# Substitutions in a nanobody directed at a DUF488 protein

A lone tryptophan lies in a loop on the target, a DUF488 family protein from Pseudomonadota. It shares the site considered here with a tyrosine, a few prolines and aspartates, and many arginines.

Target sequence: MPREPLIGTFRIGDPGRESDGLRIAATRRPPRGVAKERWTKDGWFDVWLPVIAPSTELLAAHRRLLGEDATWRRFARAYRAEMEKLEPRQTIAFLAHLGQRMRISVGCYCEDEAHCHRSLLRRAIEQRIPGA

Starting nanobody sequence: QVQLVESGGGLVQAGGSLRLSCAASGSSSDFIRMGWYRQAPGKERELVAAISDDGRSLYADSVKGRFTISRDNAKNTVYLQMNSLKPEDTAVYYCNFVLGDPDDPGYEAELYWGKGTPVTVSS

All structures and effects on binding were computed, not measured. Residues are numbered sequentially along each chain, not by an antibody scheme, and every substitution was made in the nanobody.

In the starting model, the nanobody's first binding loop (CDR1) and its framework met target Asp42. CDR2 lay over target Asp14 and Pro15, and CDR3 reached target Arg29, Trp44, Arg63 and Tyr109.

## Design 1: S52L

S52L, in CDR2, was predicted to be damaging relative to the starting nanobody and was discarded. The serine had rested against target Asp14, whereas the leucine variant could not be placed reliably. A larger, nonpolar side chain may have fitted poorly beside the carboxylate.

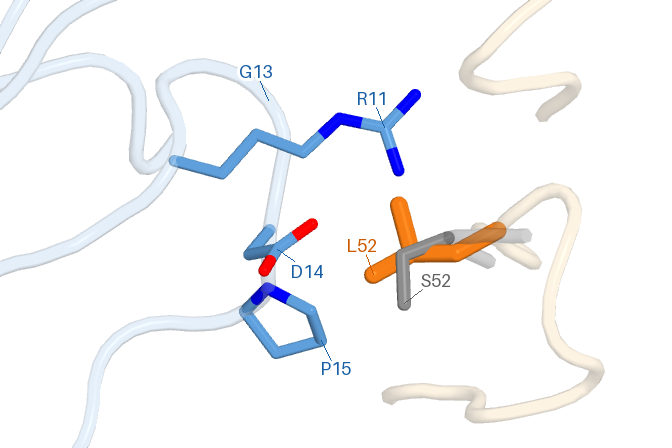
S52L, with the old side chain in gray, the new one in orange, and target Arg11, Gly13, Asp14 and Pro15 in blue. Each close-up shows one of several predicted models, with close polar atoms joined by dashes; the text follows the consensus of the predictions, so the two can differ.

## Design 2: R33Y

R33Y, in CDR1, was strongly disfavored by the calculation, so the starting sequence stood. The arginine had hydrogen-bonded to the backbone of target Gly13 and Asp42 while lying against Gly13 and Trp44. With tyrosine, no dependable arrangement emerged. A rigid ring probably could not replace a flexible side chain able to donate hydrogen bonds in several directions.

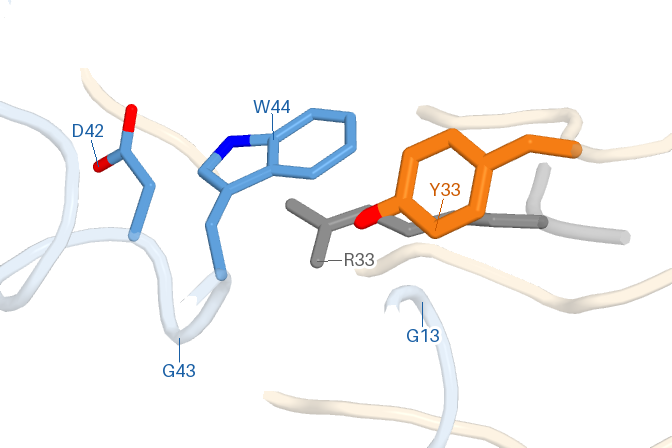
R33Y beside target Gly13, Asp42, Gly43 and Trp44.

## Design 3: G100L

G100L, in CDR3, was predicted to be highly advantageous and gave the best design so far. The glycine had made no consistent contact, but the leucine settled against target Tyr109. Nearby, the backbone of nanobody Asp103 gained a hydrogen bond to target Arg63, and nanobody Asp104 moved its salt bridge from target Arg63 to Arg29. Covering an aromatic ring with a hydrophobic side chain was a plausible source of the gain, and replacing glycine may also have steadied the loop.

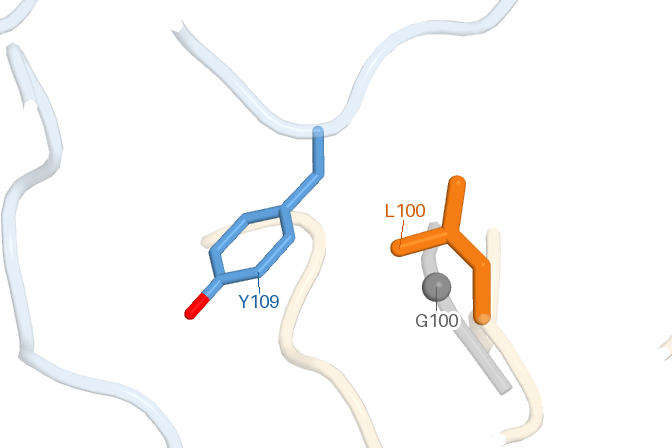
G100L and target Tyr109.

## Design 4: R33L

R33L, added to design 3, was expected to hurt severely and was rejected. In place of the arginine's hydrogen bonds to the target backbone and its contact with target Trp44, the model offered no trustworthy binding geometry. Both an aromatic and an aliphatic replacement had now fared badly, suggesting that this position needed arginine's polar tip as well as its bulk.

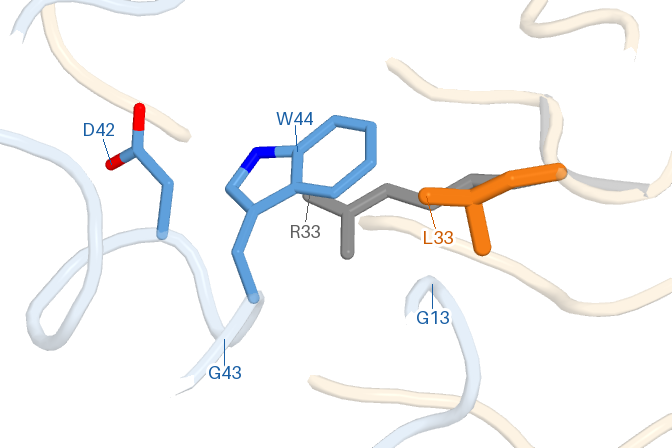
R33L, laid onto the earlier design's pose, with target Gly13, Asp42, Gly43 and Trp44.

## Design 5: D54S + S57T + D104S + G106E

The calculation favored D54S + S57T + D104S + G106E over design 3, and all four were carried forward. In CDR2, Ser54 hydrogen-bonded to target Asp14, where the aspartate had found no stable partner. Thr57, like the serine before it, only grazed target Pro15.

In CDR3, Ser104 gave up the salt bridge to target Arg29 and merely brushed Arg63. Nanobody Glu106 replaced glycine's faint contacts by lying against target Thr27, Arg28 and Leu59 and hydrogen-bonding to the Arg28 backbone. Elsewhere, nanobody Ser52 gained a hydrogen bond to target Asp14, while nanobody Arg33 lost its bond to target Gly13. Removing a negative charge near Asp14 and filling space at position 106 could both have helped, but no substitution was tested alone.

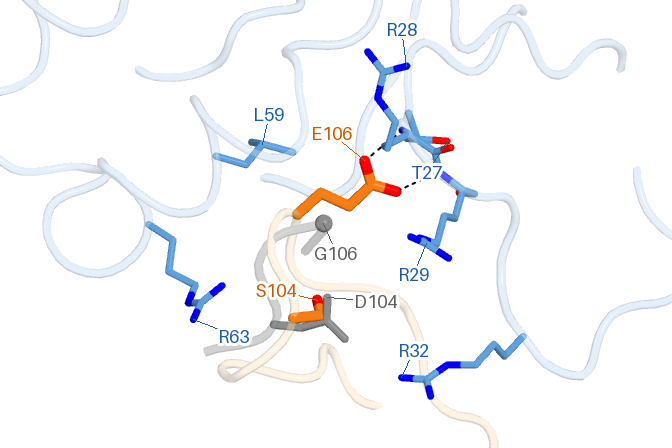
G106E and D104S among target Thr27, Arg28, Arg29, Arg32, Leu59 and Arg63.

## Design 6: L58Y + S104Q + E108V

L58Y + S104Q + E108V was predicted to be damaging, leaving design 5 the best design so far. Nanobody Tyr58 kept the leucine's contact with target Pro15 but lost that with Asp42, and position 104 remained peripheral. Nanobody Glu108 had formed salt bridges with target Arg29 and Arg32, whereas valine simply leaned on Arg32. Nanobody Arg33 also parted from target Trp44. The lost charge pairing was a reasonable suspect, though the three effects could not be separated.

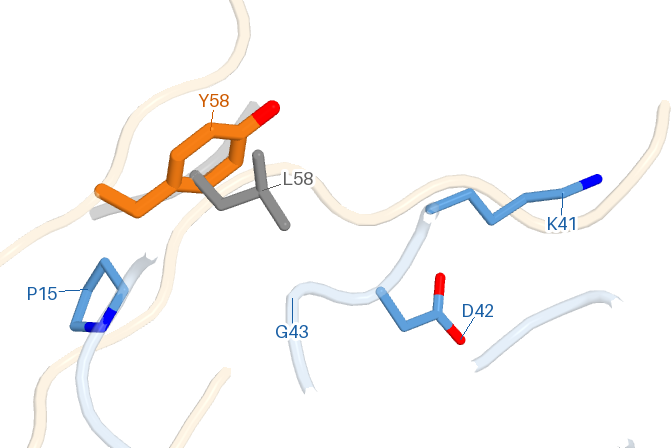
L58Y with target Pro15, Lys41, Asp42 and Gly43.

## Design 7: Y107D

Y107D, in CDR3, was predicted to be tolerated, but it brought no gain over design 5 and was not kept. The tyrosine had lain against target Arg63, and the aspartate formed a salt bridge with it, while nanobody Glu106 lost touch with target Leu59. Surface salt bridges often barely repay the cost of shedding water, which may have been the case here.

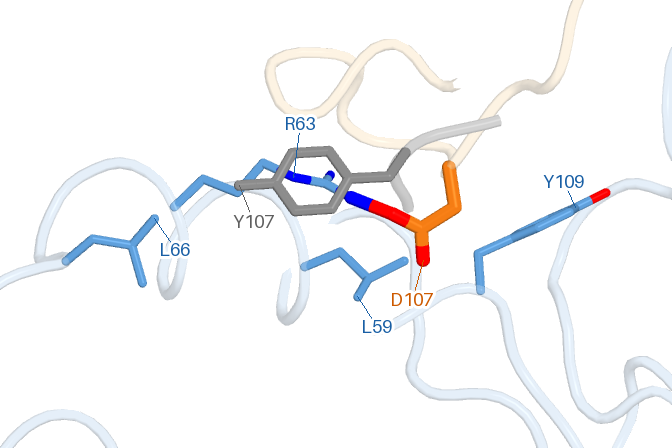
Y107D near target Leu59, Arg63, Leu66 and Tyr109.

## Design 8: Y107R

Y107R was expected to help and replaced design 5 as the best design so far. The arginine abandoned the tyrosine's contact with target Arg63 and only skimmed Tyr109. The new contacts arose elsewhere: nanobody Glu106 and Glu108 both met target Tyr109, and nanobody Arg33 recovered its hydrogen bond to target Gly13. The benefit therefore seemed indirect, perhaps reflecting a shift of the loop.

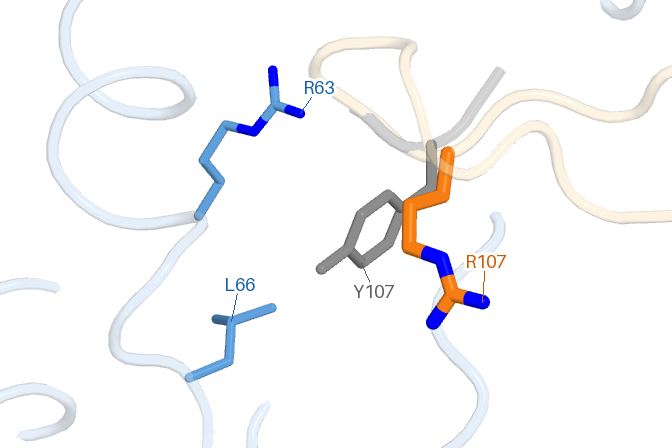
Y107R with target Arg63 and Leu66.

## Design 9: D53V + R56I + L58I

D53V + R56I + L58I, all in CDR2, was disfavored relative to design 8 and set aside. Nanobody Val53 lost the aspartate's salt bridge to target Arg11. Nanobody Ile56 still covered target Asp14 and Pro15, but lacked the arginine's salt bridge to the former and hydrogen bond to the latter's backbone. Position 58 retained target Pro15 but lost Asp42. Farther away, nanobody Glu106 lost its hydrogen bond to target Arg28. Either the missing polar contacts or the awkward fit of three β-branched side chains might have been responsible.

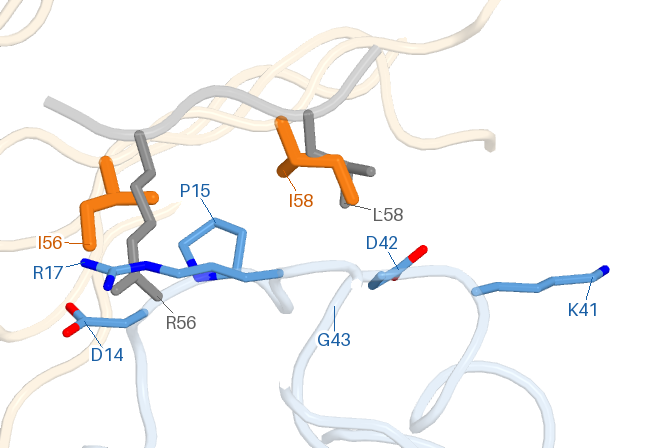
R56I and L58I with target Asp14, Pro15, Arg17 and Lys41 through Gly43.

## Design 10: R107G

R107G was neither favored nor disfavored by the calculation, and design 8 was retained. Glycine, like arginine, made only glancing contact with target Tyr109. Nanobody Asp101 reached target Arg32, and the backbone of nanobody Pro102 and Ser104 hydrogen-bonded to target Arg63. That the side chain could be removed without apparent cost supported the view that nanobody Arg107 was not itself an anchor.

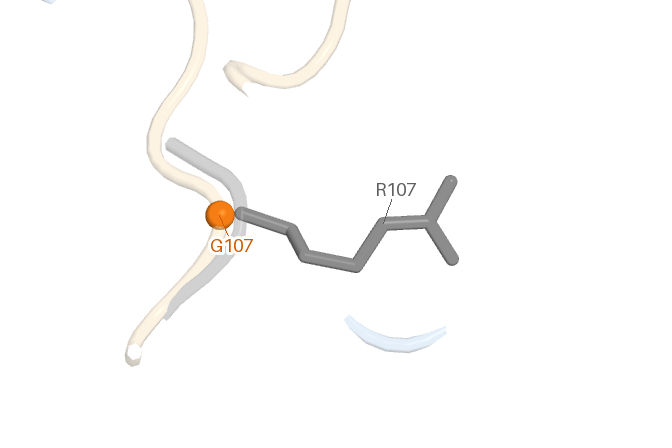
R107G, with no target residue near enough to be drawn.

## Design 11: I32V + S54G + L58F + E108R

I32V + S54G + L58F + E108R was predicted to be very damaging to design 8 and was dropped. Nanobody Val32 preserved the contact with target Arg11, but S54G removed a hydrogen bond to target Asp14, and nanobody Ser52 lost its own as well. Nanobody Phe58 touched target Pro15 but no longer Asp42. Nanobody Arg108 hydrogen-bonded to the backbone of target Pro30, yet brought a positive charge close to Arg29 and Arg32. Repulsion there and the lost bonds to Asp14 were both plausible causes.

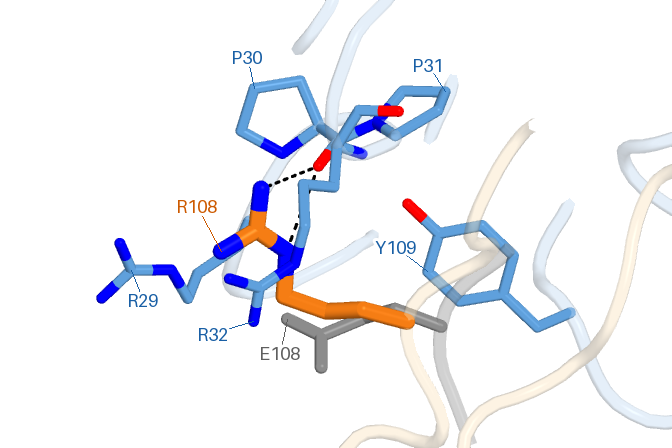
E108R beside target Arg29, Pro30, Pro31, Arg32 and Tyr109.

## Design 12: D53G + R56L + V98L

D53G + R56L + V98L was predicted to be advantageous over design 8 and became the best design so far. In CDR3, Val98 had touched only target Trp44, whereas the longer leucine spanned Trp44 and Pro31. In CDR2, Gly53 surrendered the salt bridge to target Arg11, which instead hydrogen-bonded to nanobody Ser54. Nanobody Leu56 stayed against target Asp14 and Pro15, losing the arginine's polar bonds but also its proximity to the like charges of target Arg17 and Arg23.

Design 9 had removed the same salt bridges with the opposite outcome, so their loss alone did not appear decisive. Fuller hydrophobic contact and better side-chain shape may have contributed, but the credit belonged to the set.

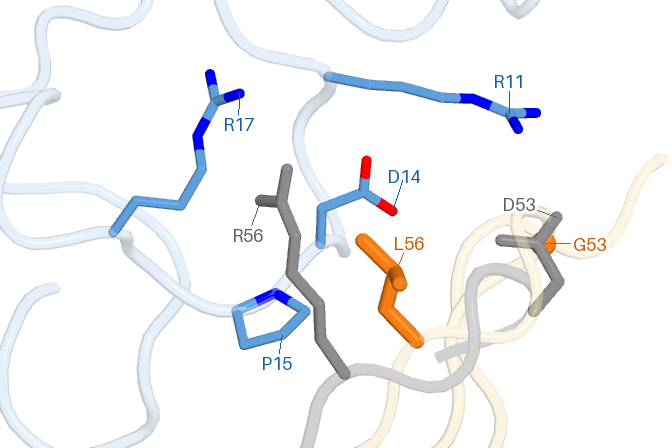
R56L and D53G with target Arg11, Asp14, Pro15 and Arg17.

## Design 13: E106Y

E106Y was expected neither to help nor to hurt, and design 12 stood. The glutamate had by now come to lie along target Arg28, Arg29 and Thr56, with a salt bridge to Arg29 and a hydrogen bond to Thr56. Tyrosine covered the same residues without either bond, suggesting that a broad ring could compensate for the charge.

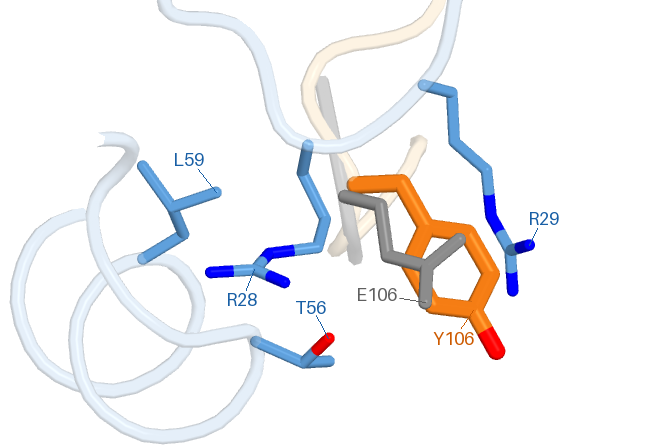
E106Y among target Arg28, Arg29, Thr56 and Leu59.

## Design 14: L56K

L56K was predicted to be tolerated without improving on design 12, so the leucine stayed. Lysine kept the contacts with target Asp14 and Pro15 and added a salt bridge to Asp14. Desolvation, or the target's nearby arginines, may have offset that attraction.

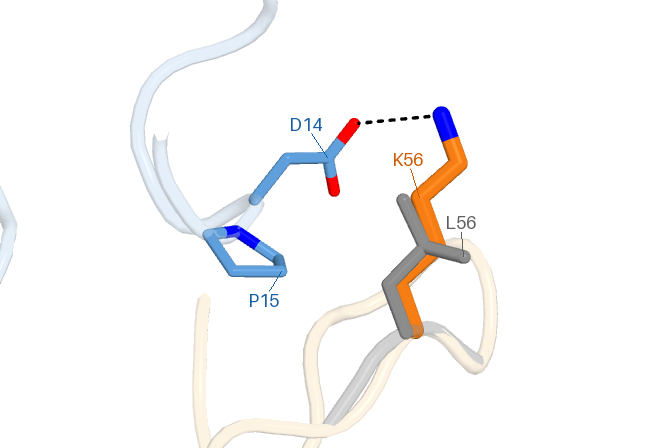
L56K beside target Asp14 and Pro15.

## Design 15: P105L

The calculation was indifferent to P105L, in CDR3, and it was not adopted. The proline had rested on target Thr56, whereas leucine met Ala60, also in a helical part of the target. One small contact had apparently been traded for another of similar value.

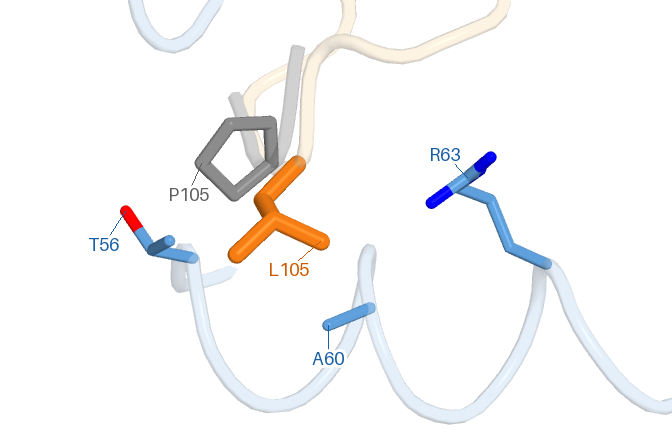
P105L with target Thr56, Ala60 and Arg63.

## The resulting nanobody

Design 12 was the best overall. It carried D53G + D54S + R56L + S57T + V98L + G100L + D104S + G106E + Y107R, was strongly favored over the start by the calculation, and had a confidently modelled interface.

Final sequence: QVQLVESGGGLVQAGGSLRLSCAASGSSSDFIRMGWYRQAPGKERELVAAISGSGLTLYADSVKGRFTISRDNAKNTVYLQMNSLKPEDTAVYYCNFLLLDPDSPEREAELYWGKGTPVTVSS

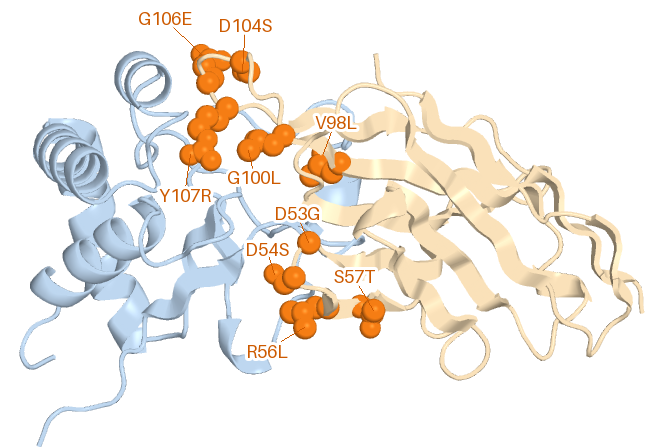
The whole final complex, with the target in pale blue, the nanobody in pale orange and side chains that differ from the start as orange spheres.

## What the predictions favored at this site

The predictions favored hydrophobic CDR3 side chains against the target's rings. Nanobody Leu100 on target Tyr109 gave the clearest single gain, and nanobody Leu98, introduced in a group, covered target Pro31 and Trp44. In CDR1 they favored Arg33, which lay against target Trp44 and bonded to the Asp42 backbone, while framework Tyr37 and Leu47 also met that aspartate.

Small hydroxyl side chains at nanobody positions 52 and 54 suited target Asp14. Glutamates at nanobody positions 106, 108 and 110 complemented target Arg29 and Arg32, and the backbone of nanobody Ala109 and Leu111 paired with that of target Arg32. Nanobody positions 56, 105, 106 and 107 accepted quite different residues, and an added salt bridge did not by itself improve predicted binding.

The predictions argued most directly against replacing nanobody Arg33 or putting a bulky nonpolar residue at position 52. Replacing nanobody Leu58 or Glu108 was also disfavored, most strongly in the design that set a positive charge among the target's arginines, although that evidence came only from combined substitutions.